# Fitting a nanobody to tubulin-specific chaperone A

The target is fungal tubulin-specific chaperone A: MPPLSPLSIATAAVQRLVKEEASYHRELKQQEDRIKRLEAEQPGEDADGNREYMLKQEHQALEETKKVLPNMKQKILESIAKVDHLLVEEGQKGMGSNVADINAAKEAISQAKTAIREVS

The starting binder is a 126-residue nanobody: QVQLVESGGALVQPGGSLRLSCAASGFTFKDDNVRWYRQAPGKEREWVAAIIVDFNHATYEDSVKGRFTISRDDARNTVYLQMNSLKPEDTAVYYCAAYDEDSPNLELLAEELLHWGQGTQVTVSS

Here is the predicted structure of the unmutated complex.
């Protein structure tokens, strides 16, 4: 059985990064929803000064999550570039090229670009 | 039809600078990467740099990082390679390469060919 190609390995790596980035966007949405609920709390809660402190803490957590997303975008872009480099090398083998790996890599790049574009 | 043309190669002394151009005709740079390769005498063609045009994100081979910079001019459908602090080992024919992005059937394309320019000679010599 032939070993996994560098192209196939790099293709899987970009796919994993895209899934991880989607996970941070879900976390971001959950944080935003918690803030919205805290801002909408009704009179009679015991937390007038406490609510303000809790909102500060939630906003700090939100800002930390937001800082991760530009780093994820950079990692995905670097991973796209690596897949592209290996894709060109594989294509240069002509008749010895692994067409399935090439097509999978092209699809993975396309999906990764779409993911970055949709969340910006 | 689809064509890539490199220009800007010259003879330059070590420490000098050059800017290479890669102009596309027959298609527009959009989402595909534009790649720079070089081939020195007696060596295989090697990757130098690439830009993901849609995101303006450039990557570089380690030996050229900090010295080479990719930029683009969408109005001229052109990508540039600014080469600074040139060394004798940078002597090579430089090529740009891209896929035709205007084909609606890119996903079919085990037979899609990467388009290459004719190359432009860069010589760094004292």
């Amino acid at each position: 059985m032939p070993p996994l190609s560098p192209l196939s390995i790099a293709t899987a790596a970009v796919q994993r990064l895209v899934k991880e980035e989607a996970s941070y966007h879900r976390e971001l949405k959950q944080q935003e929803d918690r803030i919205k609920r805290l801002e909408a709390e009704q009179p009679g809660e015991d937390a007038d000064g406490n609510r303000e402190y809790m909102l500060k803490q939630e906003h700090q957590a939100l800002e930390e999550t937001k800082k991760v997303l530009p780093n994820m975008k950079q990692k995905i872009l670097e991973s796209i570039a690596k897949v592209d480099h290996l894709l060109v090398e594989e294509g240069q083998k002509g008749m010895g090229s692994n067409v399935a790996d090439i097509n999978a890599a092209k699809e993975a790049i396309s999906q990764a670009k779409t993911a970055i574009r949709e969340v910006s | 039809q689809v064509q890539l043309v490199e220009s800007g190669g010259a003879l330059v002394q070590p420490g000098g600078s050059l800017r290479l151009s890669c102009a596309a005709s027959g298609f527009t740079f959009k989402d595909d990467n534009v790649r720079w390769y070089r081939q020195a005498p007696g060596k295989e063609r090697e990757w130098v740099a690439a830009i993901i045009v849609d995101f303006n994100h450039a990557t570089y081979e380690d030996s050229v990082k900090g010295r080479f910079t990719i930029s683009r001019d969408d109005a001229r459908n052109t990508v540039y390679l600014q080469m600074n602090s040139l060394k004798p080992e940078d002597t090579a024919v430089y090529y740009c390469a891209a896929y035709d992005e205007d084909s609606p059937n890119l996903e079919l394309l085990a037979e899609e060919l990467l388009h290459w320019g004719q190359g432009t000679q860069v010589t760094v010599s004292s």

The site is largely helical. From the binder's CDR1, N33 and R35 meet target D84. In CDR2, I52, F55 and H57 gather around target L77, while D54 pairs with target R117. Framework residues and CDR3 cover target H85 and V88. Numbering is sequential along each chain and follows no antibody scheme.

All structures and binding outcomes here are computed, and none has been measured. Each round mutates the baseline, meaning the best design so far.

## Round 1: H57->M

Might the H57->M variant be expected to bind the target more poorly?

Yes, poorer binding is expected. In CDR2, H57 lies against target L77 and hydrogen-bonds to target E78. With methionine, the binder cannot be placed reliably. A flat ring may suit this surface better than a flexible chain, and the baseline keeps H57.

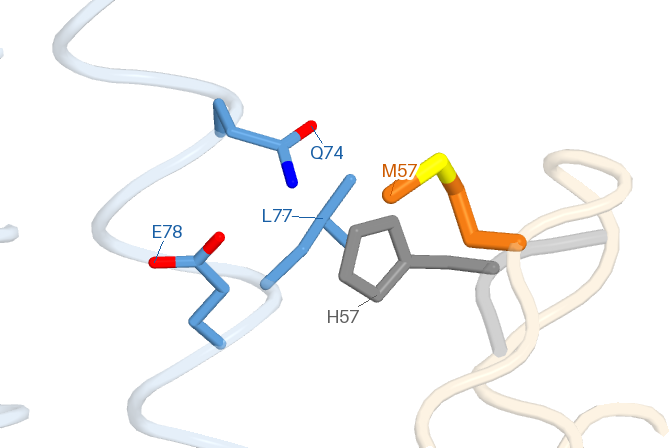
H57->M is shown with the old side chain in gray, the new one in orange, and target Q74, L77 and E78 in blue. Dashes in these pictures mark polar contacts in a single prediction; the discussion ignores those that don't recur across predictions.

## Round 2: R35->S and D54->I

Does combining R35->S with D54->I impair binding?

Yes, binding is predicted to suffer. Binder R35 forms a salt bridge with target D84 and rests on V88, while binder D54 pairs with target R117. The variant has no dependable pose. Losing both charge pairs is a plausible cause, though their separate costs are unknown. Neither mutation is kept.

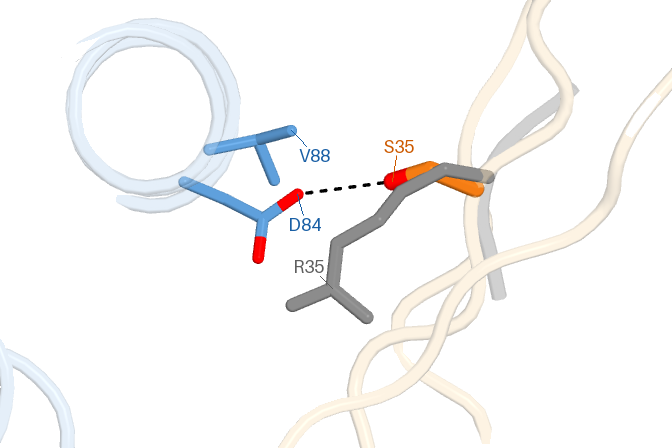
R35->S is shown beside target D84 and V88.

## Round 3: D54->E and F55->R

How would you characterise the binding outcome of D54->E with F55->R?

Impaired binding is predicted. In the baseline's CDR2, D54 pairs with target R117, and F55 nestles among target L77, K113, I116 and R117. The variant's placement is uncertain. Glutamate preserves the negative charge, whereas arginine brings a positive charge toward basic neighbours. That makes F55->R the likelier culprit, although this round alone cannot establish it. The baseline stands.

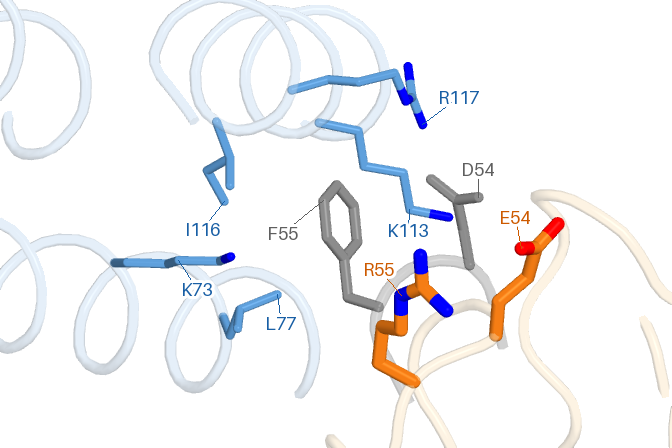
F55->R and D54->E are laid onto the earlier design's pose, near target K73, L77, K113, I116 and R117.

## Round 4: A110->Y

Would ordering A110->Y give me a better binder than I have now?

No, an equivalent binder is expected. Neither alanine nor tyrosine holds a consistent target contact from this CDR3 position, so the extra bulk apparently goes unused. The baseline keeps A110.

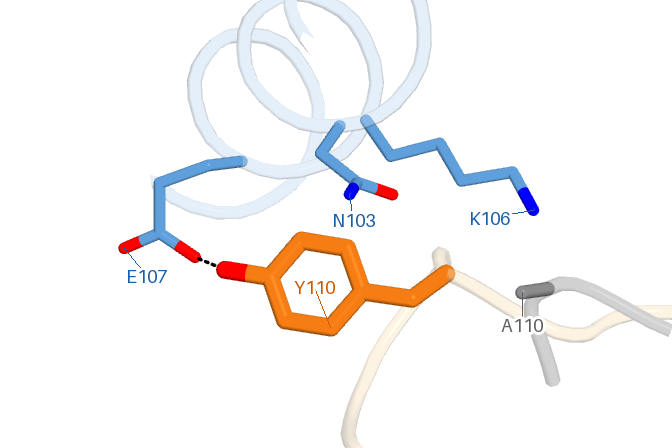
A110->Y is shown near target N103, K106 and E107, with the old binder laid onto the new pose.

## Round 5: D54->E

Suppose someone swapped in D54->E alone. Would that be an upgrade for binding?

Yes, a predicted upgrade. Glutamate keeps aspartate's salt bridge to target R117 and also packs against that residue, probably because its extra methylene gives it more reach. This supports F55->R as the harmful mutation in round 3. E54 enters the baseline.

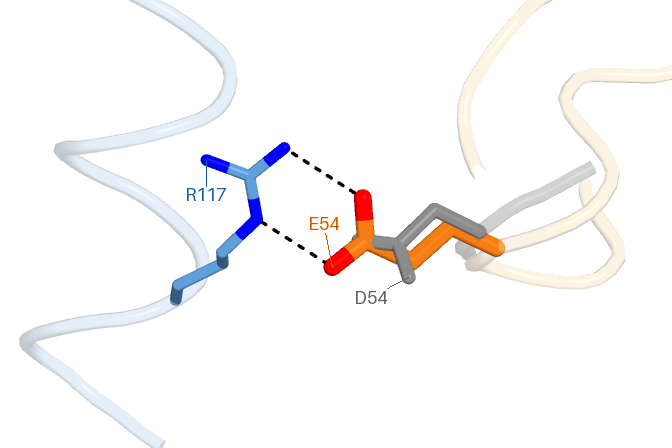
D54->E is shown beside target R117.

## Round 6: E54->W and A110->H

Might a variant with E54->W and A110->H be expected to bind more poorly?

Yes, much poorer binding is expected. Beforehand, binder E54 pairs with target R117, and binder A110 just grazes target G91, S97 and I102. Afterward, no credible pose emerges. Bulky, neutral tryptophan cannot replace the salt bridge, which may explain the drop, but histidine could contribute too. Both are discarded.

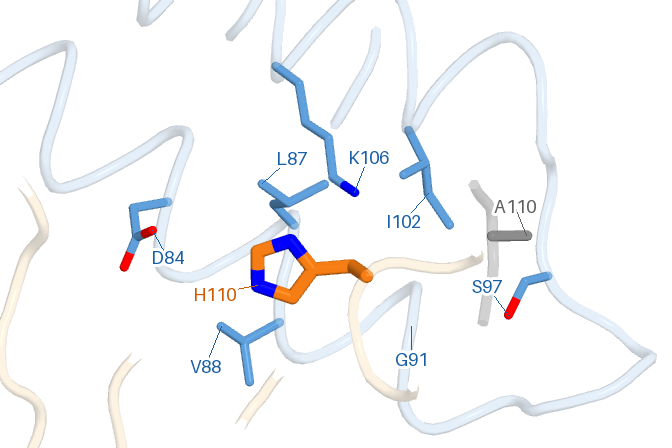
A110->H is laid onto the earlier design's pose, near target residues including L87, G91, S97 and I102.

## Round 7: F55->E

Does F55->E impair binding to the target?

Yes, predicted binding is severely impaired. Binder F55 contacts target L77, K113, I116 and R117, while the glutamate variant has no reliable placement. An acid might look attractive beside lysine and arginine, but their long carbon stems can form a greasy surface with leucine and isoleucine. Together with round 3, this suggests that the spot prefers a hydrophobic ring to either charge. F55 stays.

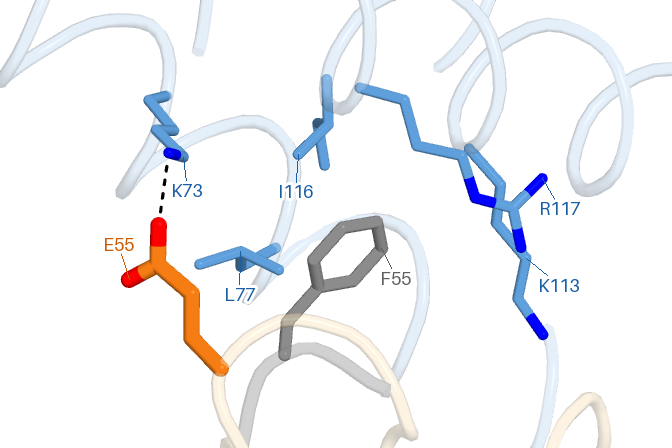
F55->E is shown among target K73, L77, K113, I116 and R117.

## Round 8: T59->M and A110->V

How would you characterise the outcome of T59->M with A110->V?

Binding is predicted to weaken. Framework T59 rests on target A81, and methionine extends that contact to target E78. In CDR3, valine loses alanine's faint contacts with target G91, S97 and I102. These small shifts do not clearly explain the decline or show which mutation causes it. The baseline is unchanged.

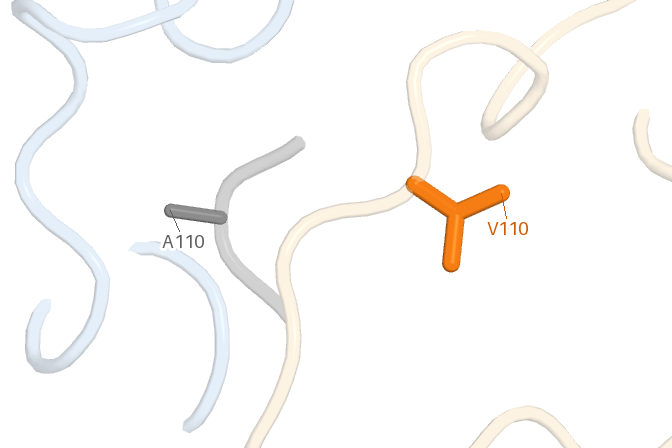
A110->V is shown with the old binder laid onto the new pose and no target residue close enough to draw.

## Round 9: H57->F and A110->F

Would ordering H57->F with A110->F give me a better binder?

Yes, a better binder is predicted. In the current baseline, H57 contacts only target L77, whereas phenylalanine spreads across target Q74, L77 and E78. Where binder A110 merely brushes the surface, F110 settles against target L87, G91 and I102.

Both rings plausibly bury more nonpolar surface, and a glycine such as G91 leaves room for a close approach. Neither mutation can take the credit alone, especially as the similar tyrosine at 110 brings no gain on round 4's baseline. Both are carried forward.

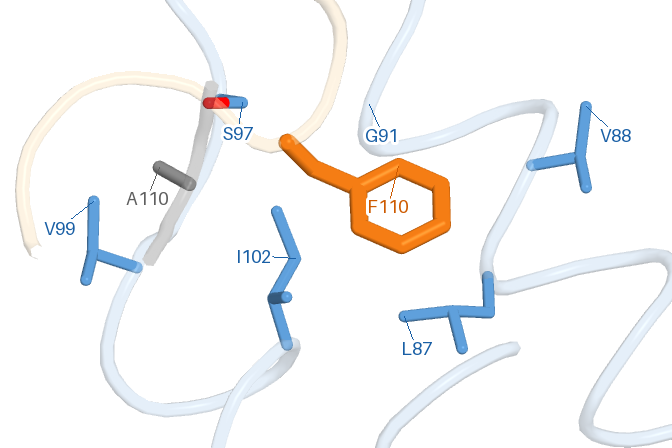
A110->F is shown among target L87, V88, G91, S97, V99 and I102.

## Round 10: N33->I

Suppose someone swapped in N33->I. Would that be an upgrade?

Yes, it is a computed upgrade. In CDR1, N33 hydrogen-bonds to target D84 and K113 and packs against D84. Isoleucine retains only the packing, so the contacts alone do not explain the gain. Perhaps those hydrogen bonds barely repay the cost of stripping water from asparagine. I33 joins the baseline.

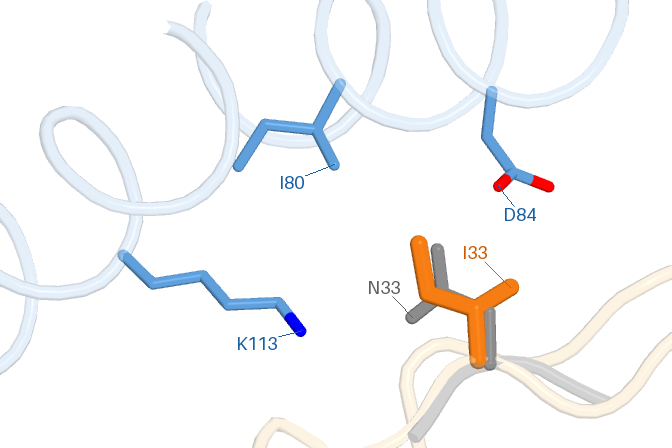
N33->I is shown beside target I80, D84 and K113.

## Round 11: R35->Y and Y99->D

Might R35->Y with Y99->D be expected to weaken binding?

Yes, far weaker binding is expected. Binder R35 pairs with target D84 and leans on V88, while Y99 in CDR3 only skims target K106. The variant has no trustworthy pose. As in round 2, losing the R35 salt bridge is a reasonable suspect, but a second mutation again clouds the cause. Neither is adopted.

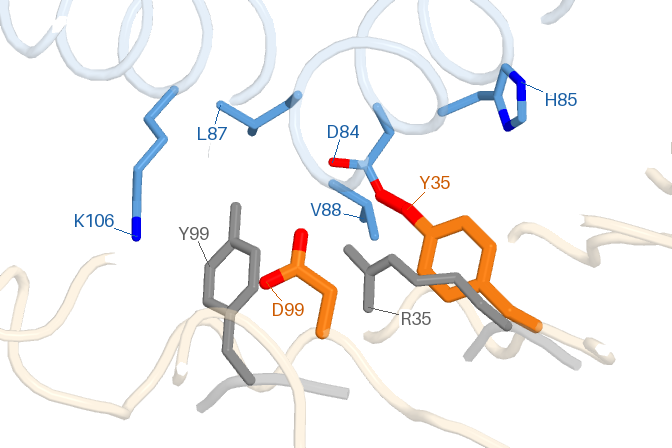
R35->Y and Y99->D are shown with target D84, H85, L87, V88 and K106.

## Round 12: E111->S

Does E111->S impair binding?

No, predicted binding is left intact. In CDR3, E111 lightly touches target G91 and G94. With serine, a hydrogen bond links the binder's backbone to that of G91. This bond does not involve the new side chain and brings no clear net benefit, so the baseline keeps E111.

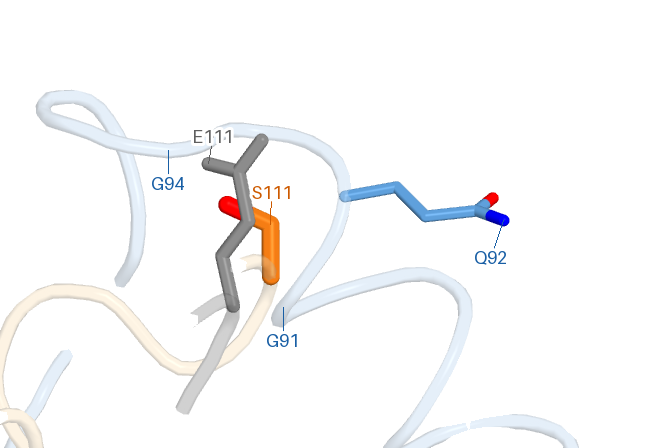
E111->S is shown beside target G91, Q92 and G94.

## Round 13: E54->D and F57->T

How would you characterise the outcome of E54->D with F57->T?

Greatly impaired binding is predicted. Aspartate keeps the salt bridge to target R117 and gains both a salt bridge and packing with target K113, but loses glutamate's packing against R117. Threonine holds target L77 without the ring's reach to Q74 and E78. Elsewhere, binder F110 loses contact with target G91.

The added charge pair apparently cannot offset the lost packing. Round 5 suggests that shortening E54 costs something, while the share due to F57->T is not isolated. The baseline stands.

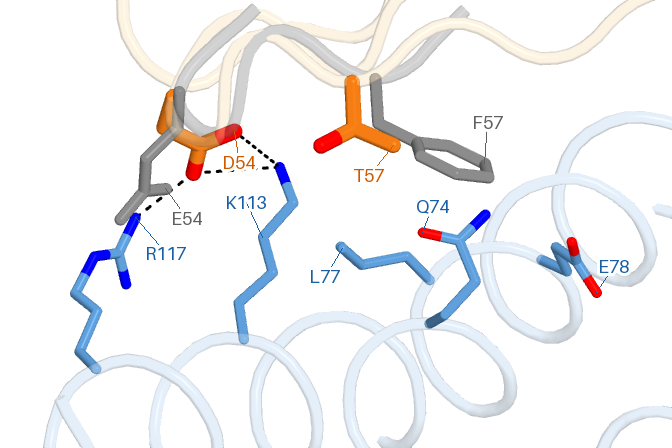
E54->D and F57->T are shown with target Q74, L77, E78, K113 and R117.

## Round 14: L113->F

Would ordering L113->F give me a better binder?

No, the two are modelled as about equivalent. In CDR3, L113 grazes target K106. Phenylalanine instead rests on target L87, and binder I33 gains contact with target K113. The contacts do not reveal why this extra packing brings no advantage. L113 stays.

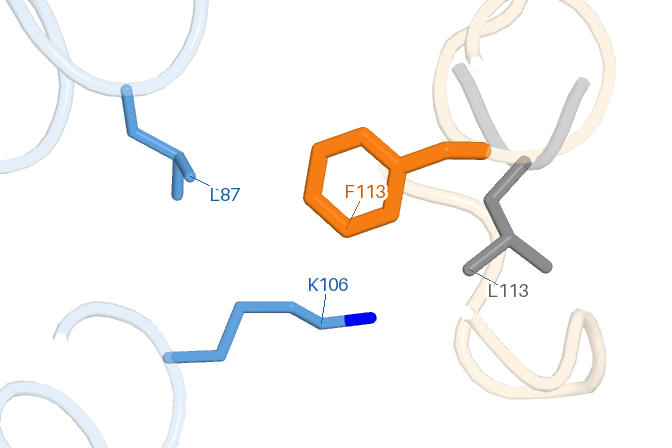
L113->F is shown beside target L87 and K106.

## Round 15: D32->E and L109->T

Suppose someone swapped in D32->E and L109->T. Would that be an upgrade?

No, the prediction is more of a wash. In CDR1, D32 has no persistent contact, and glutamate only just reaches target K113. In CDR3, threonine keeps leucine's contact with target M95 and adds G94. Binder I33 and Y99 gain packing on target K113 and L87 respectively, while binder L114 loses target V88. The gains and losses may cancel, and neither mutation is kept.

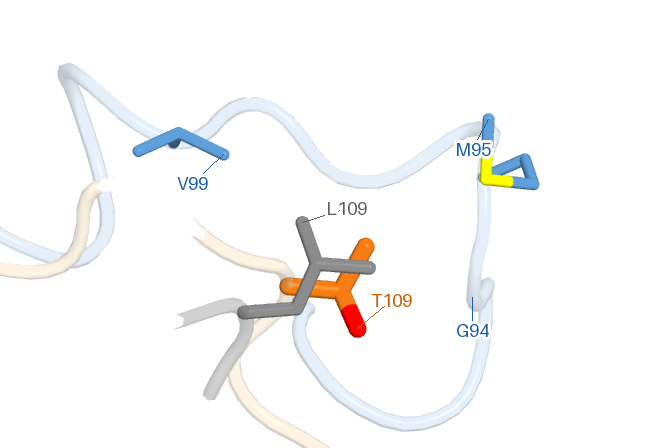
L109->T is shown beside target G94, M95 and V99.

## The resulting design

The best design overall is the baseline from round 10: QVQLVESGGALVQPGGSLRLSCAASGFTFKDDIVRWYRQAPGKEREWVAAIIVEFNFATYEDSVKGRFTISRDDARNTVYLQMNSLKPEDTAVYYCAAYDEDSPNLELLFEELLHWGQGTQVTVSS

It carries N33->I, D54->E, H57->F and A110->F and is predicted to bind far better than the start. Confidence in its modelled interface is moderate.

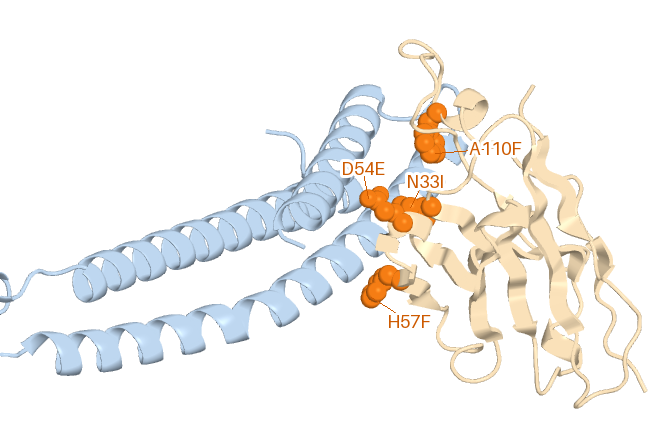
The final complex is shown with the target in pale blue, the binder in pale orange, and side chains that differ from the start as orange spheres.

## What this target wants

The predictions favor hydrophobic packing supported by well-placed charge pairs. In CDR2, they favor glutamate at 54 against target R117, with phenylalanine at 55 between target L77, I116 and the neighbouring basic side chains. In CDR1, they favor isoleucine at 33 and retaining arginine at 35, both facing target D84, although R35 is never mutated alone.

The favored design also places F57 over target L77 and F110 against target L87, V88, G91 and I102, a benefit seen only for the pair. Supporting contacts include binder I52 on target L77 and I80, and a salt bridge from binder E101 to target K113.

The predictions argue against a charge at binder position 55, and against variants that give up the acid at 54, the arginine at 35 or the ring at 57. The mutations tried at 32, 109, 111 and 113 make little difference, so an added contact does not by itself mean stronger predicted binding.